Student: The target is a PadR family transcriptional regulator from Coralloluteibacterium stylophorae.

Target sequence: MSEQSMSGPGDDQARPSRTRTRSLGHGDLRLLLLALIAQQPRHGYELIRLVADMFHGRYAPSPGVVYPALAQLESAGLVTVEAEGGRRRHAVSAAGRAWLAAHRDEVDAVLARTARSARAAARAGVPMPVRRAMETLKRALVSREGHWTPDEAARVEALLREAAGAIERGM

Starting nanobody, numbered sequentially: EVQLVESGGGVVQPGGSLRLSCVASRITSSTDDMAWYRQTPGNQRDWLATISKNGKASYADSVKGRFTVSRDNAKNTVYLQMNSLRPEDTALYYCRDIWGKYWGQGTLVTVSS

Predicted structure:
């Protein structure tokens, strides 16, 4: 649902469509997987779930995209694969660590793009009226800059915790 | 598809040096990230060094300090300067776009007294 735009042409509707880009291109997925494997050894299904968790379940790469990317990483010598309980465990190789260090800027850019896409996906799953209410809340919080007291902060915290609880319960 | 041709291999004494070349045979070659590998009979290819399109290099611990990778983008050529060679460096040496699918024939380096 686009912004309500009965008003003037100056509204910010220029924002909505820009965040609908493809979240993970072919090369971006490959680098994201390498970065995740470098954190610790992982199986292919774990990698699919990790990426899905980053997007809060709003997106998950298919096995048909993930496994070819893993094969490319293995072919490049950037990951090693060991059989473990009938599954293939991927670990970063010395080559992979050296490659990540040499391409830090590119990897950081992929991580940043992925985080931005994940935030956009999370926002897209919230109905527009609720998103507008969140913007109103955010502006109200920012308007208090420099005027917060401990008592006011405690009251706002309680309100926000109560609202979160009610949302989780479906009220 | 880019064809890459390795050359410069030969027989050298321990402690000697060789310079390998890897040249693209077509003008449309991809030279994004290029890597050197080596292979002994019965083993998988081992990664040695990678050089990015911007000239940033990285090395396996086994060759760090002895081997230097470089590139000349105007000639679509990547080089591997190998110094202080040892008998265990004897292998068939390959270069490839790190994301490529195909291997060339390689160039043989033999280090023996």
């Amino acid at each position: 649902m686009s912004e309500q735009s009965m008003s003037g042409p100056g509204d910010d509707q220029a924002r909505p469509s820009r965040t609908r880009t493809r979240s993970l291109g072919h090369g971006d997925l490959r680098l994201l997987l390498l970065a995740l494997i470098a954190q610790q050894p992982r199986h292919g299904y774990e990698l699919i779930r990790l990426v899905a968790d980053m997007f809060h379940g709003r997106y998950a790469p298919s096995p048909g995209v993930v496994y070819p990317a893993l094969a490319q990483l293995e072919s490049a010598g950037l990951v090693t694969v060991e059989a473990e309980g009938g599954r293939r465990r991927h670990a970063v190789s010395a080559a992979g660590r050296a490659w990540l260090a040499a391409h830090r800027d590119e990897v950081d850019a992929v991580l940043a793009r992925t985080a931005r896409s994940a935030r956009a996906a999370a926002r897209a799953g919230v109905p527009m009226p609720v998103r507008r209410a969140m913007e109103t809340l955010k502006r109200a919080l920012v308007s208090r800059e420099g005027h917060w007291t401990p008592d006011e902060a405690a009251r706002v915290e309680a309100l926000l915790r109560e609202a979160a609880g009610a949302i989780e319960r479906g009220m | 598809e880019v064809q890459l041709v390795e050359s410069g291999g030969g027989v050298v004494q321990p402690g000697g040096s060789l310079r390998l070349s890897c040249v693209a045979s077509r003008i449309t070659s991809s030279t994004d990230d290029m890597a050197w590998y080596r292979q002994t009979p019965g083993n998988q290819r081992d990664w040695l060094a990678t050089i990015s399109k911007n000239g940033k290099a990285s090395y396996a611990d086994s060759v760090k300090g002895r081997f230097t990778v470089s590139r000349d983008n105007a000639k679509n050529t990547v080089y591997l300067q190998m110094n202080s060679l040892r008998p265990e460096d004897t292998a068939l040496y390959y270069c490839r776009d790190i994301w490529g699918k195909y291997w060339g024939q390689g160039t043989l380096v033999t280090v023996s007294s």

Every structure and effect on binding here is computed rather than measured.

What does p.Asn54Lys do in the binder's CDR2?

Tutor: It is predicted to be beneficial, and the variant becomes the parent, the design that further mutations build on. Neither asparagine nor lysine keeps a contact with the target here, so the contacts don't explain the gain.

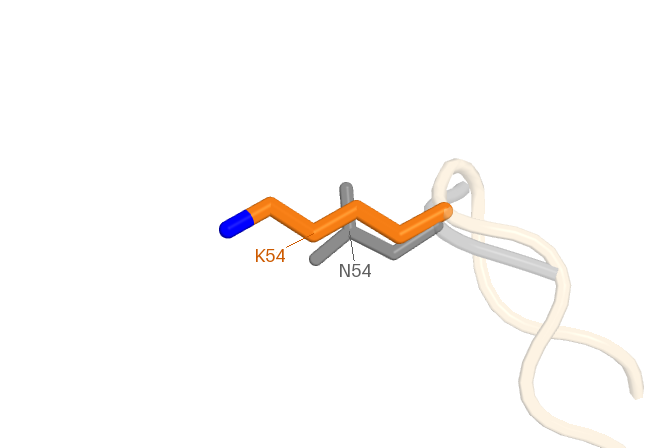
Close-up of p.Asn54Lys, with the old side chain gray and the new one orange; target residues, blue in these close-ups, are too distant to appear. Each close-up shows one of several predicted models, with close polar atoms joined by dashes; the discussion ignores those that don't recur across predictions.

Student: And p.Asp33Tyr, in CDR1?

Tutor: That variant is predicted to bind more weakly, so the parent stays. Aspartate only grazes target Trp99 and His103, whereas the tyrosine ring rests against both and the residue hydrogen-bonds to target Glu106. These contacts look attractive and leave the loss unexplained.

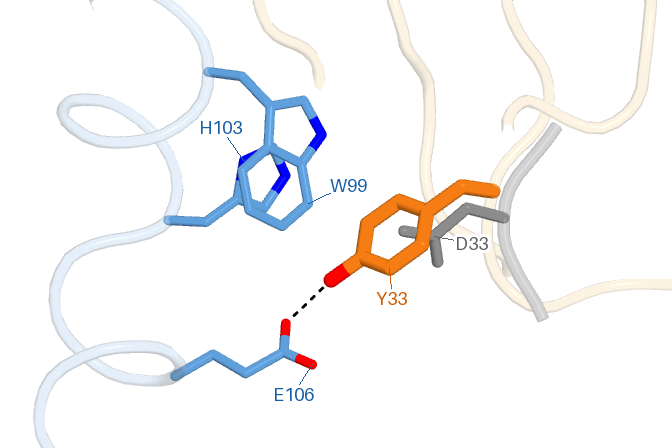
The mutation p.Asp33Tyr beside target Trp99, His103 and Glu106.

Student: What about p.Arg96Thr, in CDR3?

Tutor: It brings a large predicted loss and is dropped. Arginine hydrogen-bonds to both the backbone and side chain of target Ser75; with threonine, the binder cannot be placed reliably. Threonine is probably too short to supply those bonds.

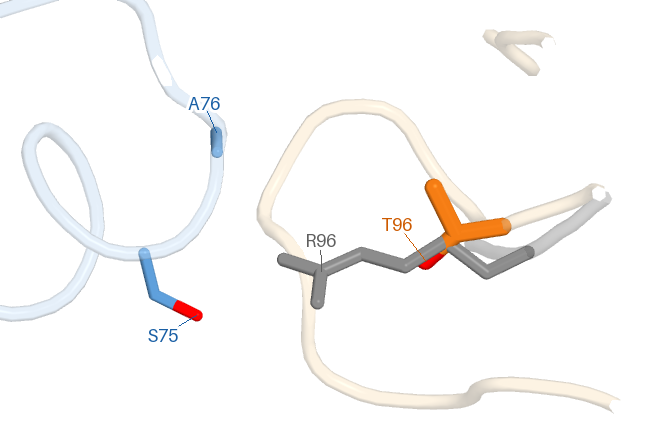
View of p.Arg96Thr with target Ser75 and Ala76.

Student: How does p.Thr50Ile fare in CDR2?

Tutor: It is computed to be unfavorable and is not kept. Threonine brushes target Trp99 and His103, while the nonpolar isoleucine settles against that tryptophan. Binder Asp33 also gains a hydrogen bond to target His103, and binder Lys56 meets target Ala102. The added contacts don't account for the result.

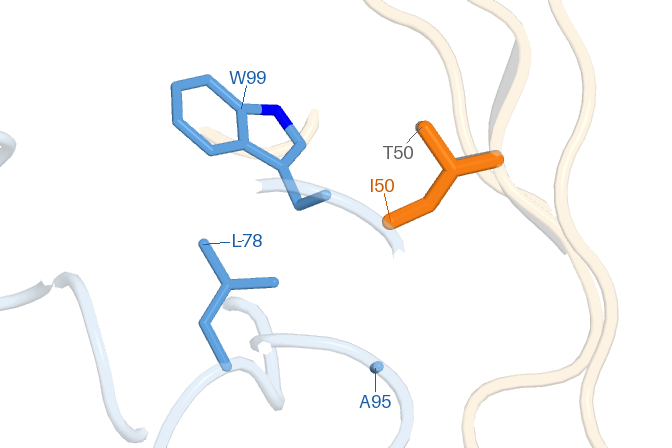
Target Leu78, Ala95 and Trp99 around p.Thr50Ile.

Student: Suppose a step pairs p.Thr28Leu in CDR1 with p.Ile98Phe in CDR3?

Tutor: This variant is predicted to bind more tightly and becomes the parent. Binder position 28 has no lasting target contact either way. Ile98 lies against target Ala76 and Trp99; phenylalanine keeps both and also reaches target Leu78, while the backbone of binder Gly100 gains a hydrogen bond to target Ser75. The broader ring plausibly fills this hydrophobic patch better, though neither mutation is tested alone.

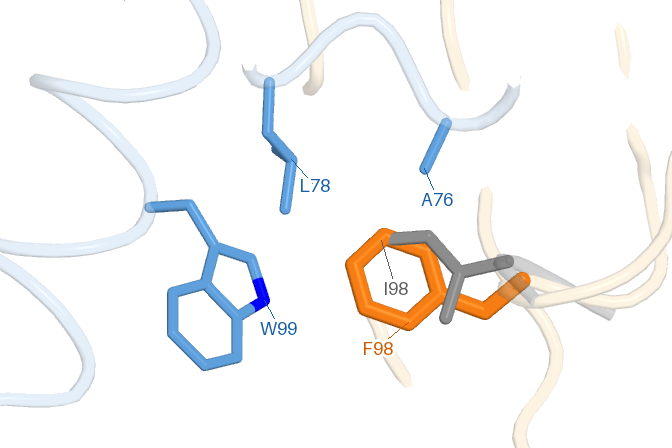
The mutation p.Ile98Phe with target Ala76, Leu78 and Trp99.

Student: What follows from p.Ser52Thr with p.Trp99Phe?

Tutor: The pair is predicted to be strongly deleterious and is discarded. Binder position 52, in CDR2, makes no steady contact before or after. The binder's own Trp99, in CDR3, spans target Arg30, Gln72, Leu73, Ala76 and Leu78, and phenylalanine loses both leucines. That suggests the larger indole is needed to reach them, although the other mutation may contribute.

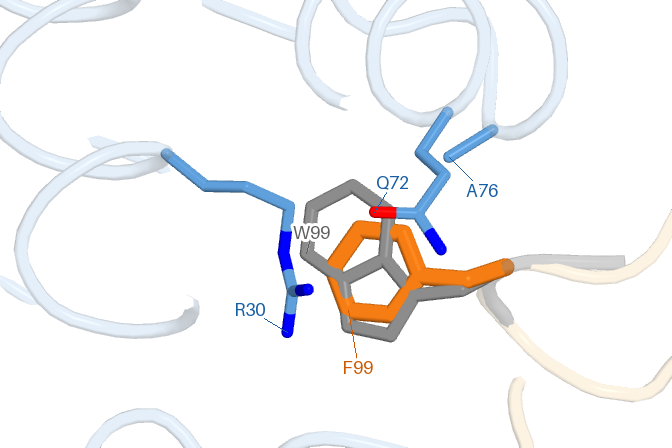
Close-up of p.Trp99Phe with target Arg30, Gln72 and Ala76.

Student: And p.Ser58Asp, p.Tyr59Arg, p.Phe98Val and p.Trp99Asp together?

Tutor: They give a large predicted loss, leaving the parent in place. No dependable complex emerges. In the parent's CDR2, Ser58 hydrogen-bonds to target His103 and Tyr59 grazes target Ala102, while the CDR3 rings cover the patch around target Ala76 and Leu78. Trading those rings for a small valine and a charged aspartate probably suits that nonpolar surface poorly.

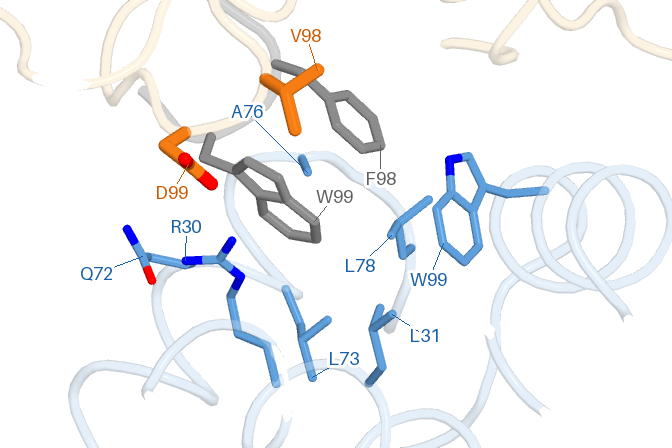
The mutations p.Trp99Asp and p.Phe98Val amid target residues including Arg30, Leu73, Ala76, Leu78 and Trp99.

Student: What does p.Asp33Tyr do on the current parent?

Tutor: It is computed to be highly unfavorable, so aspartate stays, despite having no steady target contact. This time tyrosine merely skims target Glu106, and binder framework residue Trp47 loses its packing against target Ala95. The bulky ring may be hard to accommodate in this setting.

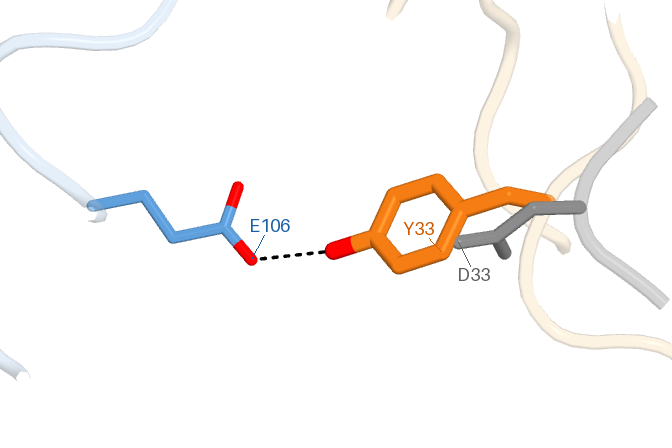
View of p.Asp33Tyr with target Glu106.

Student: How about p.Ala57Thr, in CDR2?

Tutor: It is predicted to be neutral and is not carried forward. Neither residue holds a contact with the target, which fits an extra hydroxyl and methyl making little difference.

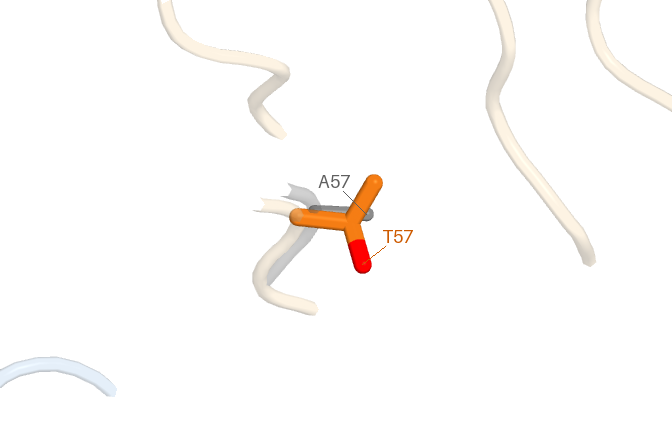
The mutation p.Ala57Thr, with no target residue near enough to draw.

Student: And p.Lys101Pro, in CDR3?

Tutor: Predicted binding is essentially unchanged, and the parent stays. Both residues touch target Ser75 only lightly, so the lysine's charge and flexibility seem dispensable.

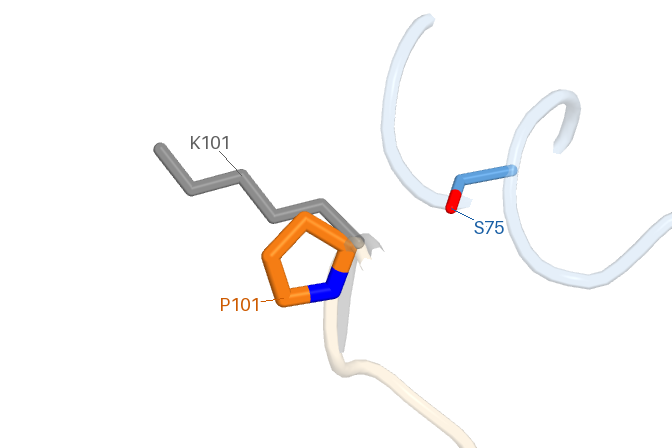
Target Ser75 beside p.Lys101Pro.

Student: What happens with p.Arg96Ser plus p.Gly100Arg?

Tutor: The variant is predicted to bind far more weakly and is set aside. Binder Arg96 and the Gly100 backbone both hydrogen-bond to target Ser75 in the parent, whereas the variant finds no convincing placement. Serine may lack the reach, and arginine may crowd the space around the former glycine.

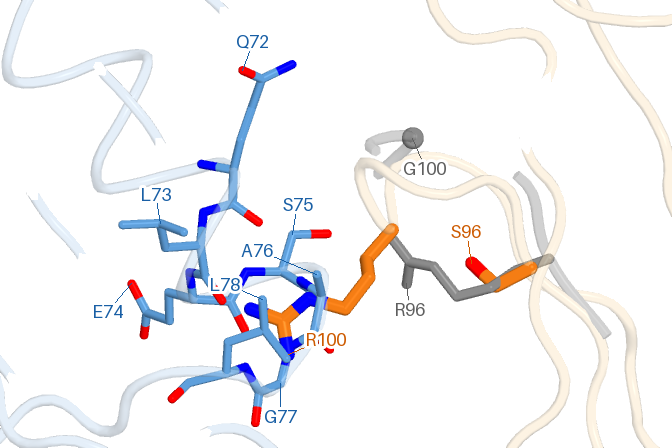
The mutations p.Gly100Arg and p.Arg96Ser along target Gln72 through Leu78.

Student: What if a step combines p.Thr50Ile, p.Arg96Glu, p.Phe98Trp and p.Lys101Val?

Tutor: That is predicted to be severely deleterious, and none is kept. The bound arrangement is too uncertain to show new contacts. Binder Thr50 and Lys101 have only glancing contacts to lose, but glutamate reverses Arg96's charge and cannot donate its hydrogen bonds to target Ser75. Tryptophan might also overfill Phe98's place.

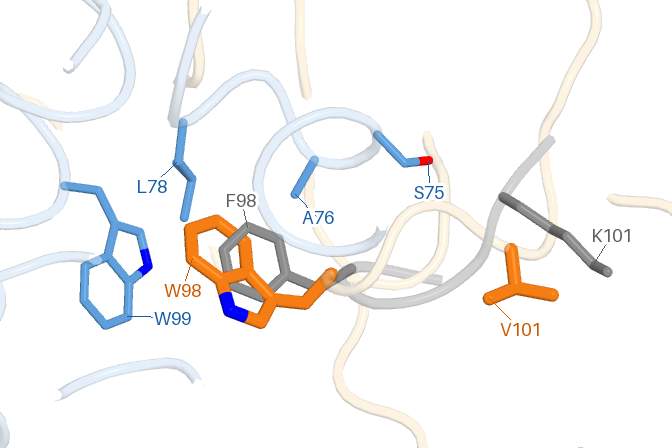
View of p.Phe98Trp and p.Lys101Val with target Ser75, Ala76, Leu78 and Trp99.

Student: And p.Ser58His, p.Arg96Gly, p.Phe98Ser and p.Lys101Glu?

Tutor: Another large predicted loss, so the parent stands. Again there is no trustworthy pose. Glycine removes the side chain that bonds to target Ser75, serine replaces the ring on the hydrophobic patch, and histidine changes a partner of target His103. Any of these could matter, as could the charge reversal at binder position 101.

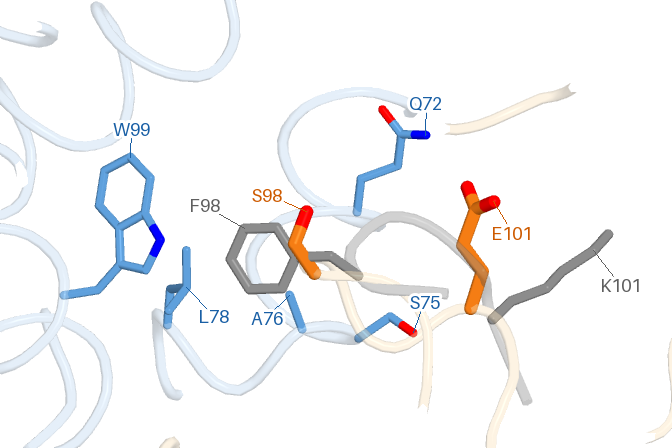
Target Gln72, Ser75, Ala76, Leu78 and Trp99 around p.Lys101Glu and p.Phe98Ser.

Student: What comes of p.Leu28Ile, p.Ser58Ala, p.Phe98Leu and p.Lys101Glu?

Tutor: The set is computed to be unfavorable and is dropped. In the binder, position 28 stays out of contact, Ala58 gives up the hydrogen bond to target His103, and Glu101 leaves target Ser75. Leu98 retains target Ala76 but loses Leu78 and Trp99. As the pose shifts, binder Thr50 presses on target Trp99, while binder Trp47 parts from target Trp99, Ala102 and His103. Thinner hydrophobic coverage is a plausible cause.

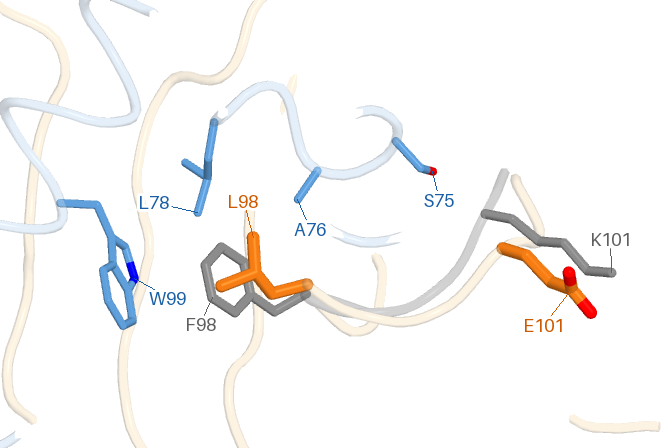
The mutations p.Phe98Leu and p.Lys101Glu with target Ser75, Ala76, Leu78 and Trp99.

Student: How does p.Phe98Ile with p.Lys101Thr compare?

Tutor: It is predicted to bind much more weakly, so the parent remains. Isoleucine reaches only target Ala76, and threonine loses lysine's faint contact with target Ser75. Binder Gly100 no longer bonds to that serine, and binder Trp47 comes off target Ala102. This again points to phenylalanine's value, without isolating it.

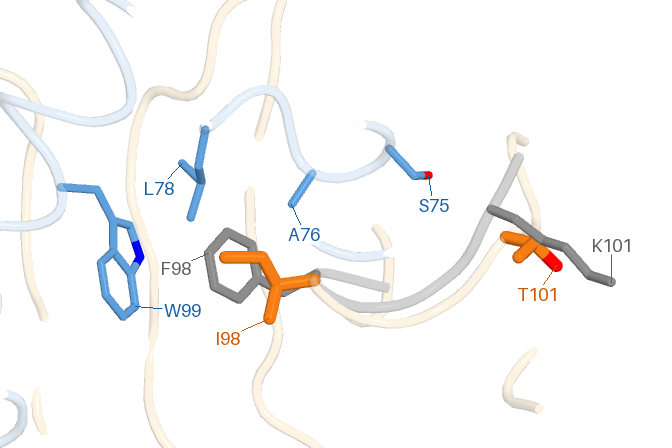
Close-up of p.Phe98Ile and p.Lys101Thr with target Ser75, Ala76, Leu78 and Trp99.

Student: And p.Asp33Tyr, p.Ser58Ala, p.Tyr59Phe and p.Lys101Pro?

Tutor: Together they give a predicted gain, and all are kept. Where aspartate has no steady contact, Tyr33 lies against target Trp99 and His103 and hydrogen-bonds to target Glu106. Ala58 forfeits serine's bond to target His103, Phe59 grazes target Ala98 instead of Ala102, and Pro101 sits clear of target Ser75.

The pose shifts too. Binder Thr50 now packs against and hydrogen-bonds to target Trp99, and binder Lys56 bonds to the backbone of target Ala102, while binder Trp47 leaves target Ala98, Ala102 and His103. Tyr33 alone is a predicted loss on both parents tried, once with these same contacts, so the benefit probably depends on its companions and the altered seating.

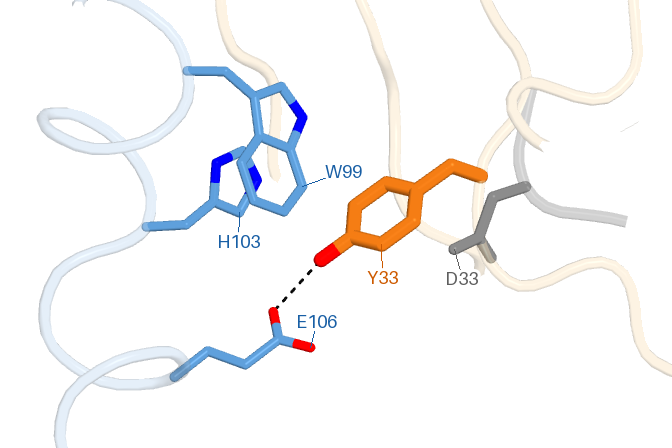
Target Trp99, His103 and Glu106 around p.Asp33Tyr.

Student: Which design comes out best overall?

Tutor: That one, which is predicted to bind far more tightly than the start, with a confidently modelled interface. It carries p.Thr28Leu, p.Asp33Tyr, p.Asn54Lys, p.Ser58Ala, p.Tyr59Phe, p.Ile98Phe and p.Lys101Pro.

Final sequence: EVQLVESGGGVVQPGGSLRLSCVASRILSSTDYMAWYRQTPGNQRDWLATISKKGKAAFADSVKGRFTVSRDNAKNTVYLQMNSLRPEDTALYYCRDFWGPYWGQGTLVTVSS

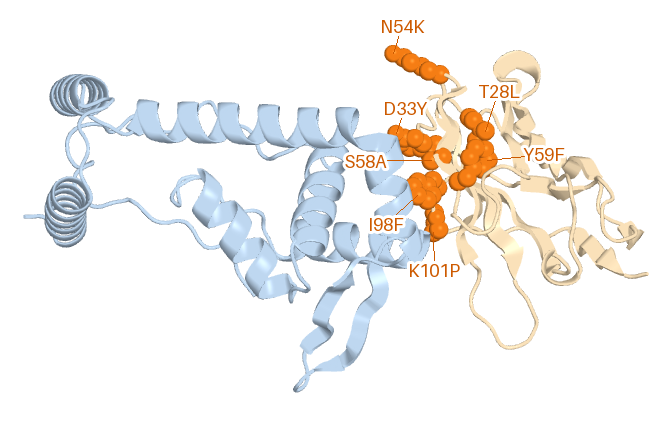
The whole final complex, target pale blue and binder pale orange, with side chains that differ from the start as orange spheres.

Student: So what does this target want from a binder?

Tutor: The predictions favor a CDR3 with a long hydrogen-bond donor, Arg96, for target Ser75, and two aromatics: Phe98 over target Ala76, Leu78 and Trp99, and binder Trp99 reaching target Leu73 and Leu78. Only the arginine's role is isolated by a single mutation. In the modelled framework, Tyr37 packs against target Ala76 and bonds to its backbone, while Trp47 covers target Ala95 and Trp99.

Along the target helix bearing Trp99, Ala102, His103 and Glu106, the favored binder offers a small polar Thr50, a hydrogen-bonding Lys56 and an aromatic Tyr33, the last only alongside its companion mutations. The predictions argue against shortening Arg96 or reversing its charge, shrinking the CDR3 rings or making those positions polar, and assuming that more contacts mean a better design.